Fitting a nanobody to an ASCH domain

A protein surface that mixes aromatic rings, aliphatic side chains, charges and exposed backbone poses an awkward chemical problem: a binder has to cover the greasy parts while compensating any polar group it takes away from water. Here that surface belongs to an ASCH domain-containing protein from Pseudomonadota, and the binder is a nanobody (VHH).

The target sequence, which may be one domain of the protein, is: MIHRLKILPEYFEAVKQKVKRAEFRKNDRDFKVGDLLLLEEYDKTNNQYTGRFILVRITHVTDLADWAAGYVMLSIDNLSSGKALRVTKSNER

The starting nanobody is: QLQLVESGGGLVQAGGSMRLSCAASRNIVQALVGWHRQAPGKQRELVAKIYYGTTDYADSVKGRFTISRDNTKNTVYLQMNSLKVEDTAVYYCAAFDPLTLKKYWGQGTQVTVSS

The predicted pose of the binder on its target:
């Protein structure tokens, strides 16, 4: 399964450099080990995607129910990154 | 080991404001940090959480409480406005380190809201 997620530019760069190695997300998509996250850089100021993306694999899912019911921490491993030619707006979360 | 120390609790009148601080013994930029509270006879509940600029709140405190972080001081804050008697509880700072998968809890600080 591939899940598309928005990521702000400063956190995009941190993930790309492997400094940020997890994603904290609401578990509204039944995230599983082995699933892919397509992290799409989103410019909040201009309300649009920049076209840059990072593909990562979920290596671990931590259920934080005693902390944050309905949320998970997703440990990730970088697979690839790139830039798409189209940078139009998206309704994706 | 990560140590968390809460401060800023005390007695406040309903409608008042108070800021709690959670000082960490080392850099916590990578950590999920949250404020939990436990009222007498009730289960501990998450109040607010922050991770890399993403924040979220329990419905009971939305619009009244704000979580924030100062990474230069390794400190997380909980600004509590428009306090109600039902906000009376022991407030705990907690952290989850996604690199080591370890959880840490502070000792708690009492907040008492009088009518």
């Amino acid at each position: 399964m591939i899940h598309r997620l928005k990521i702000l530019p400063e956190y995009f760069e941190a993930v790309k450099q492997k400094v940020k190695r997890a994603e904290f997300r609401k578990n509204d998509r039944d995230f599983k080990v082995g699933d892919l996250l397509l992290l799409e850089e989103y410019d909040k100021t201009n309300n649009q995607y920049t076209g840059r993306f990072i593909l990562v694999r979920i290596t671990h899912v931590t259920d934080l129910a005693d902390w944050a019911a309905g949320y998970v921490m997703l440990s990730i491993d970088n697979l690839s990154s790139g830039k798409a030619l189209r940078v139009t707006k998206s309704n994706e979360r | 080991q990560l140590q968390l120390v809460e401060s800023g609790g005390g007695l406040v009148q309903a409608g008042g404001s108070m800021r709690l601080s959670c000082a960490a013994s080392r850099n916590i930029v990578q950590a999920l940090v949250g404020w939990h509270r436990q009222a007498p006879g009730k289960q501990r509940e998450l109040v607010a959480k922050i991770y890399y600029g993403t924040t979220d709140y329990a419905d009971s405190v939305k619009g009244r409480f704000t979580i924030s972080r100062d990474n230069t001081k390794n400190t997380v804050y909980l600004q509590m406005n428009s306090l109600k008697v039902e906000d009376t509880a022991v407030y705990y700072c907690a952290a989850f380190d996604p690199l080591t998968l370890k959880k840490y809890w502070g000792q708690g600080t009492q907040v008492t809201v009088s009518s």

All structures and outcomes here are computed predictions, and none has been measured. Numbering runs sequentially along each chain and follows no antibody scheme.

In the starting model, the binder's L32, H36, L46, A94, F96 and K103 gather around W67 in a target loop. The binder's Y51 and P98 lie against target strands near A22 and M73, and its Y52 reaches Y11 in a target helix. Each step is made from, and compared with, the best design so far, which I call the working design.

Step 1 makes the replacement Y51L in CDR2 and ranks worse than the start. The tyrosine lies against target K20, E23, F24 and M73 and hydrogen-bonds to the backbone of A22. Leucine has neither its ring nor its hydroxyl, a likely cause, although the variant cannot be placed reliably on the target.

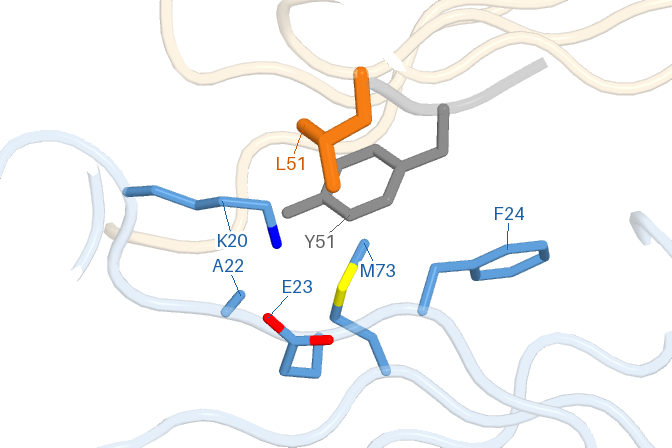
Y51L beside target K20, A22, E23, F24 and M73, with the old side chain gray, the new one orange and the target's residues blue. These views use one predicted model apiece and draw its polar contacts as dashes; the description keeps to bonds found in a majority of the models.

Step 2, Y52W/G53L/F96A/P98T, scores below the start. In CDR2, the original Y52 and G53 hydrogen-bond through their backbone to target Y11, while in CDR3, F96 and P98 cover a largely nonpolar patch around target M73. No dependable arrangement emerges for the variant, and no single replacement can be blamed.

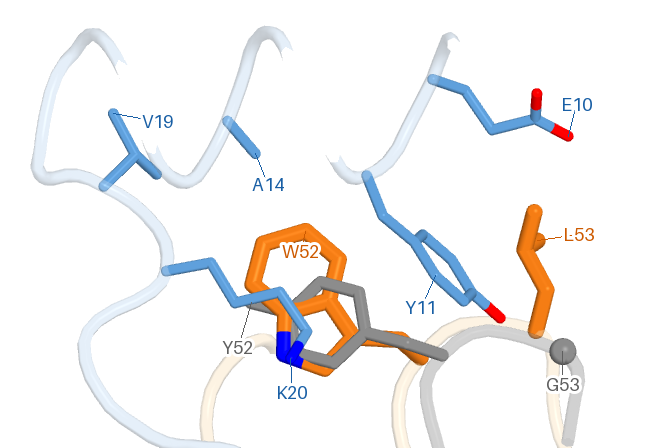
Y52W and G53L with target E10, Y11, A14, V19 and K20.

With G34L/A95M/F96N/P98N, step 3 is predicted to bind far worse. G34 in CDR1 and A95 in CDR3 only graze target W67, whereas F96 rests on target T62, L64, W67 and M73, and P98 on A22 and M73. Polar amides may suit that patch poorly, or the added bulk may crowd the binder; the model is too uncertain to say.

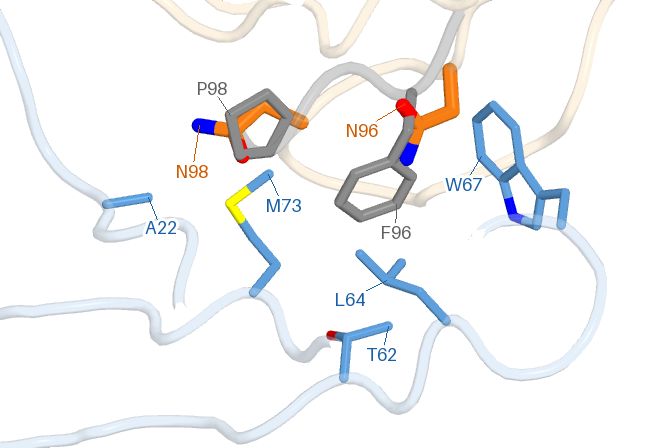
F96N and P98N with target A22, T62, L64, W67 and M73.

Step 4 tries Q30T in CDR1 and ranks about level, so the start remains the working design. Glutamine has no consistent partner here and threonine merely brushes target V19, so little is lost or gained.

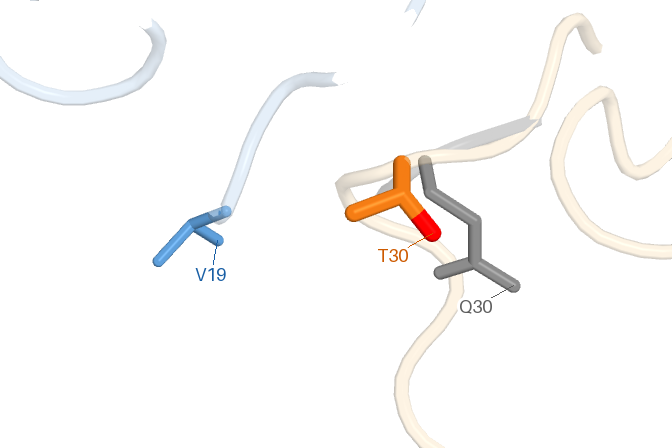
Q30T near target V19.

Step 5 takes Y52W alone and scores far above the start. Tyrosine contacts target Y11 and K20; tryptophan keeps both and extends to A14 and V19, though the backbone hydrogen bond to Y11 is absent from this model. The larger indole probably covers more nonpolar surface between the target's helix and the following loop. This becomes the working design.

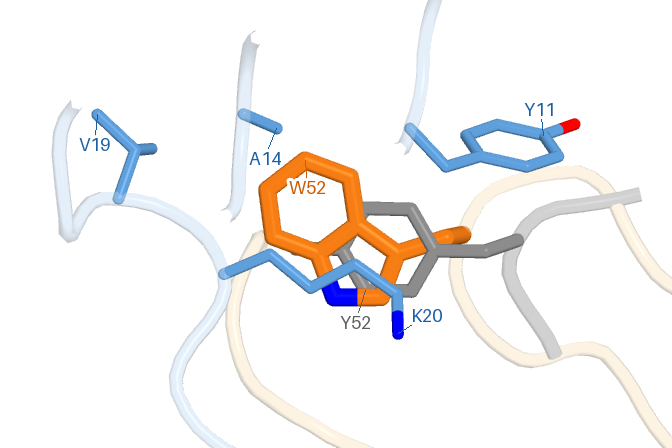
Y52W with target Y11, A14, V19 and K20.

G53E, in step 6, ranks far worse than the working design. Glycine hardly meets target Y11 and glutamate lies against it, so the contacts alone do not explain the drop. This part of CDR2 may need glycine's backbone freedom or lack room for a charged side chain.

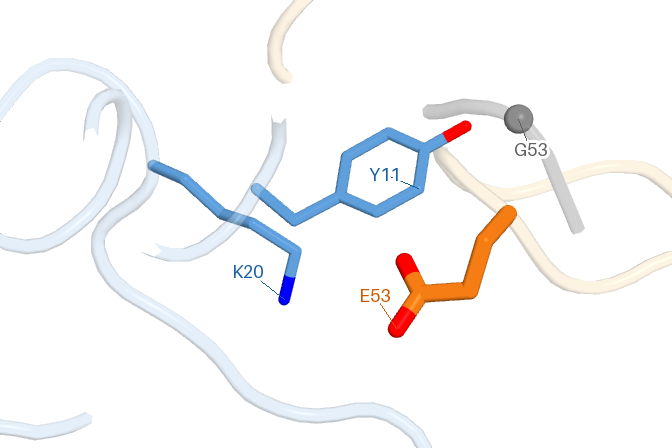
G53E with target Y11 and K20.

Step 7 introduces Y51P, and predicted binding is far worse. The tyrosine hydrogen-bonds to the backbone of target A22 and sits against A22, F24 and M73, while the proline variant finds no convincing position. As with leucine, losing the phenol is the probable cost, and proline may also distort the binder's backbone.

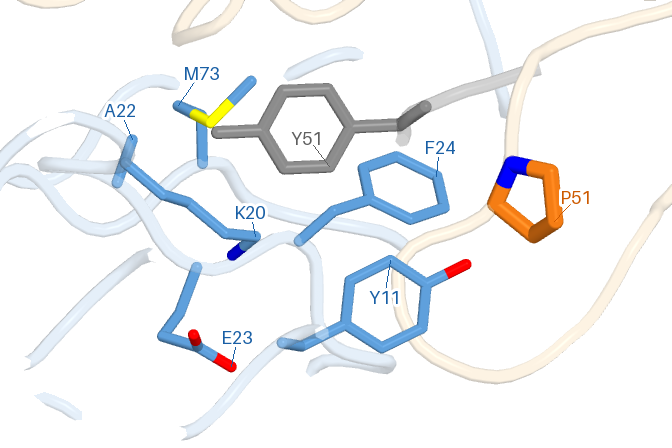
Y51P with target Y11, K20, A22, E23, F24 and M73.

In step 8, T54E in CDR2 scores about the same and is not kept. A glancing contact with target Y11 becomes a fuller one, apparently worth little. Glutamate is thus tolerated here, just one residue along from binder position 53.

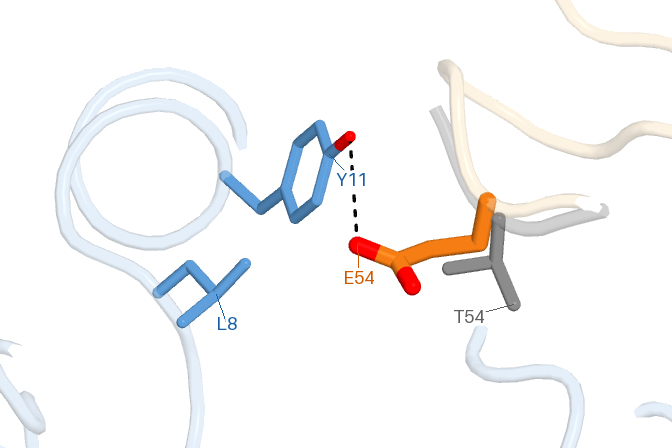
T54E with target L8 and Y11.

Step 9, W52L, scores far below the working design. Leucine retains target K20 but gives up Y11, A14 and V19, and the binder's Y51 and K49 lose target F24 and A68, respectively. New hydrogen bonds, from binder T54 to target Y11 and from binder K103 to the backbone of target D63, seem unable to repay the loss of the indole.

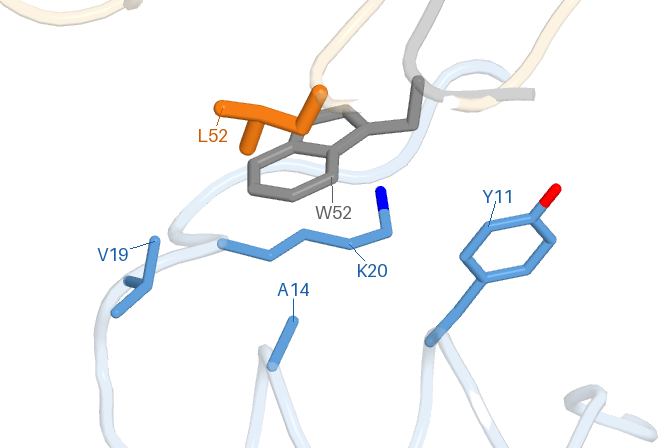
W52L with target Y11, A14, V19 and K20.

W52D follows in step 10 and ranks far worse. There is no trustworthy model of this complex, but a short carboxylate is presumably a poor cover for target Y11, A14 and V19, even with the positive K20 nearby.

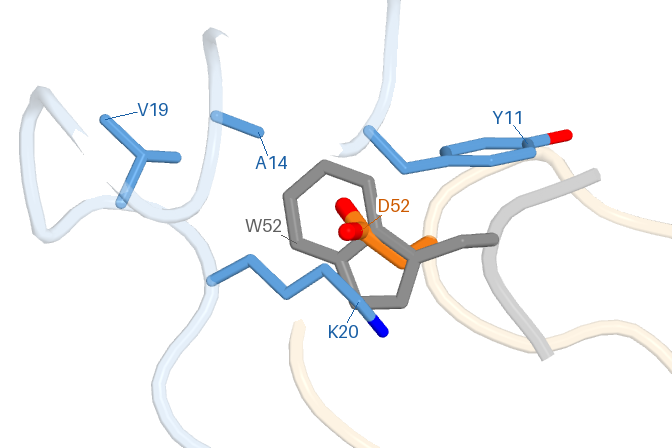
W52D with target Y11, A14, V19 and K20.

Step 11 repeats Q30T, now with W52 present, and ranks better. In this background the glutamine hydrogen-bonds to the backbone of target V19. Threonine only skims that residue, while framework H36 gains a hydrogen bond to the backbone of target W67 and binder K49 leaves target A68. Releasing V19 may let the nanobody settle differently, which would fit the neutral result in step 4, where there is no such bond to release. T30 joins the working design.

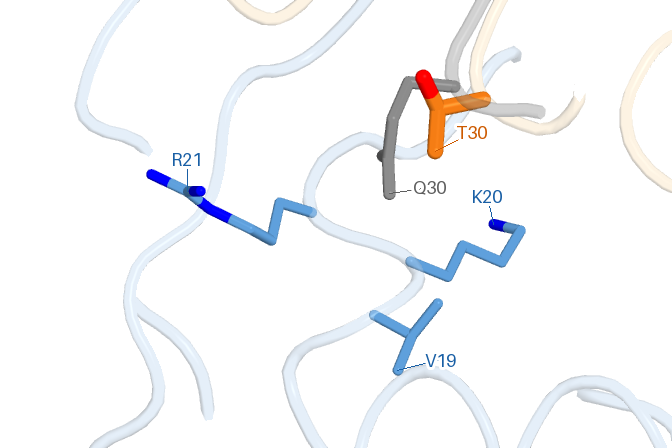
Q30T with target V19, K20 and R21.

For step 12, L32V/W52I/A95V/F96M is predicted to bind far worse. It removes the indole at binder position 52, shortens L32 where CDR1 meets target F24, W67 and M73, and takes the F96 ring off target T62, L64 and M73. All the new side chains are hydrophobic, which suggests that shape matters too, but the variant's placement is unresolved and the effects cannot be separated.

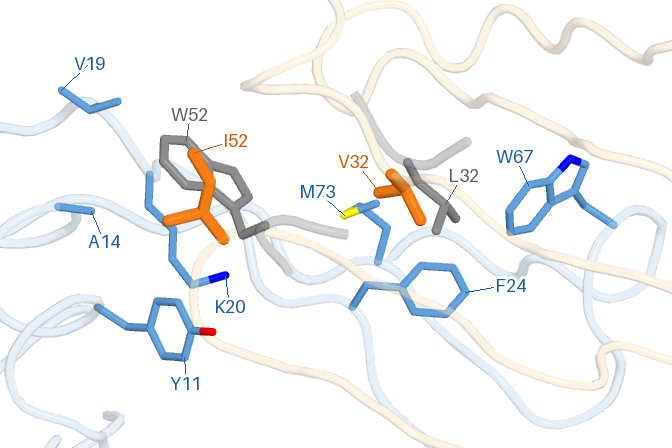
W52I and L32V with target Y11, A14, V19, K20, F24, W67 and M73.

Step 13 makes T30N, which scores far below the working design. Asparagine restores the hydrogen bond to the backbone of target V19, and binder H36 loses its bond to target W67, reversing the exchange in step 11. Binder P98 gains a backbone hydrogen bond to target S75, to no evident benefit. An amide engaging V19 may hold the nanobody in a less favorable position.

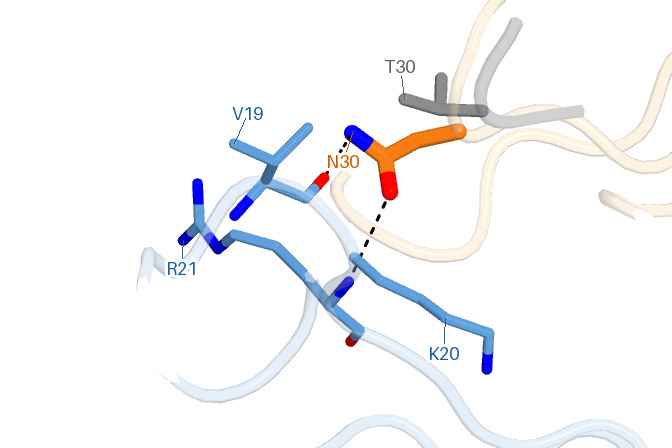
T30N with target V19, K20 and R21.

At step 14, L101E in CDR3 ranks far worse. Leucine rests against H60 on a target strand, and glutamate hydrogen-bonds to it instead. That bond probably does not cover the cost of losing nonpolar contact and partly desolvating a carboxylate.

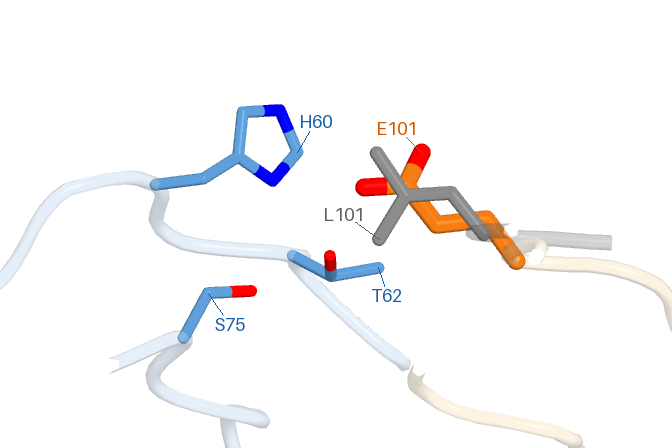
L101E with target H60, T62 and S75.

Step 15 combines K49R/W52Q/D56K/L101Y and scores far below the working design. Of the tryptophan's partners, glutamine keeps only target K20, and D56K in CDR2 removes a hydrogen bond to target Y71. The new arginine reaches the backbone of target W67 as binder H36 loses its bond there, and the tyrosine still lies on target H60. Losing the indole is a plausible cause, given steps 9 and 10, but is not isolated here.

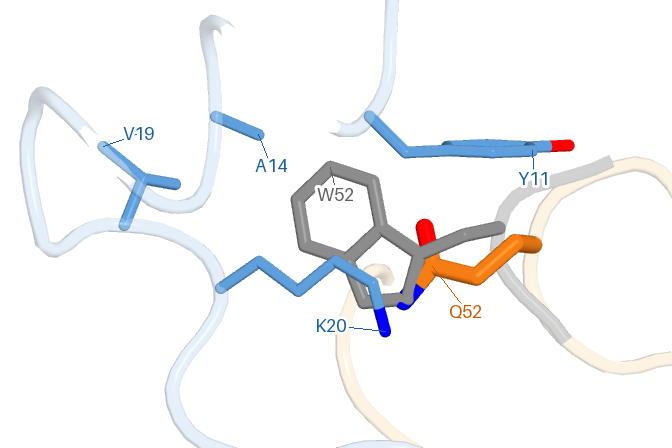
W52Q with target Y11, A14, V19 and K20.

Step 16 puts P98I into CDR3, with far worse predicted binding. Isoleucine keeps proline's contacts with target A22 and M73 and adds R21, which the binder's L99 loses. That trade hardly explains so large a drop; perhaps proline's ring holds the loop in shape.

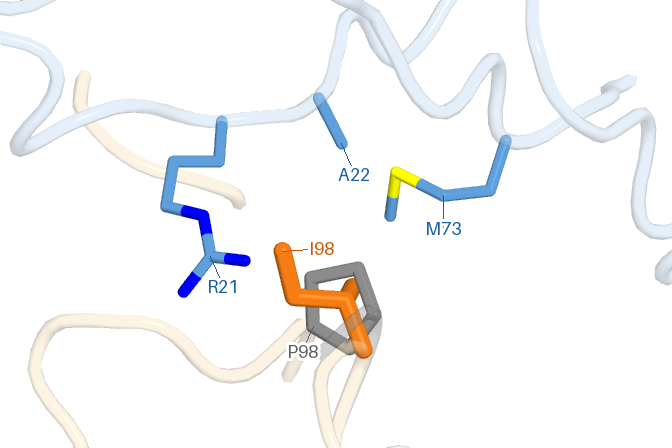
P98I with target R21, A22 and M73.

Step 17, T54E/T55I/L99D/T100V, ranks better, and all four replacements enter the working design. In CDR3, L99 simply leans on target R21, whereas D99 forms a salt bridge with it. Binder E54 lies against target Y11, and I55 and V100 have no persistent target partner. Elsewhere, binder K49 shifts from target Y71 to W67, binder L46 leaves target A68, and H36 loses its hydrogen bond, so that bond appears dispensable. The salt bridge is the most tempting explanation, particularly as T54E alone is neutral in step 8, but no variant tests it separately.

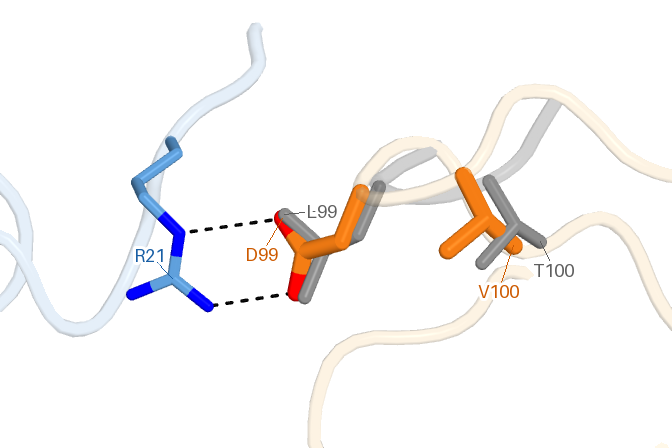
L99D and T100V with target R21.

In step 18, V33I in CDR1 leaves the ranking essentially unchanged and is not carried forward. Either side chain makes only marginal contact with target W67, so the extra carbon seems to have little to do.

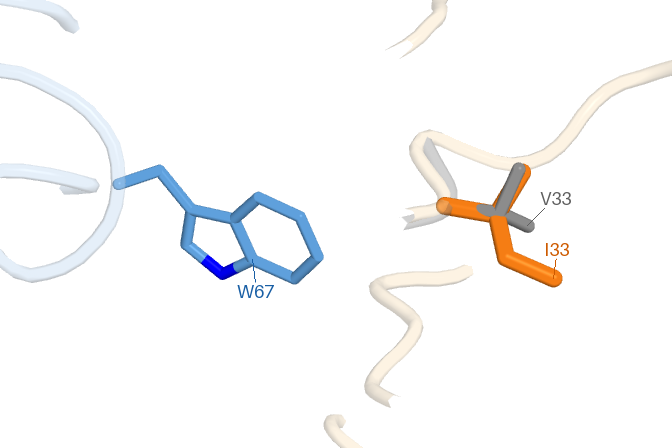
V33I near target W67.

The best design overall is the one from step 17, which carries Q30T/Y52W/T54E/T55I/L99D/T100V. It ranks far better than the start, and its interface is predicted with confidence.

Its sequence is: QLQLVESGGGLVQAGGSMRLSCAASRNIVTALVGWHRQAPGKQRELVAKIYWGEIDYADSVKGRFTISRDNTKNTVYLQMNSLKVEDTAVYYCAAFDPDVLKKYWGQGTQVTVSS

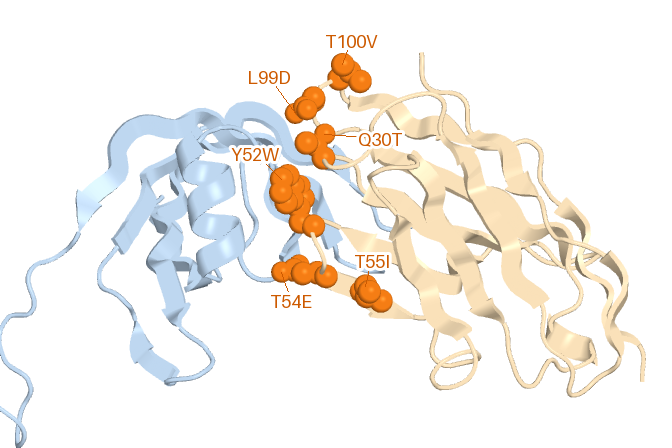
The whole final complex, with the target pale blue, the binder pale orange and the side chains that differ from the start as orange spheres.

For this target, the predictions favor broad aromatic side chains in CDR2: tryptophan at binder position 52, over target A14, V19 and K20, and tyrosine at 51, against target F24 and M73 and hydrogen-bonded to the A22 backbone. They prefer glycine to glutamate at 53, and threonine to an amide at 30 once W52 is present. In CDR3 they favor proline at 98 and leucine at 101, the latter against target H60. Binder F96 covers target T62, L64 and M73, although it is only ever replaced in combination. The binder's L32, H36, L46, K49 and A94 surround target W67, and none of these is tested alone.

Charge appears best placed opposite a complementary partner, as with binder D99 at target R21 and binder K103 at target D66. The predictions disfavor smaller side chains in place of the CDR2 aromatics, carboxylates at binder positions 52, 53 and 101, and hydrogen bonds bought at the expense of nonpolar contact.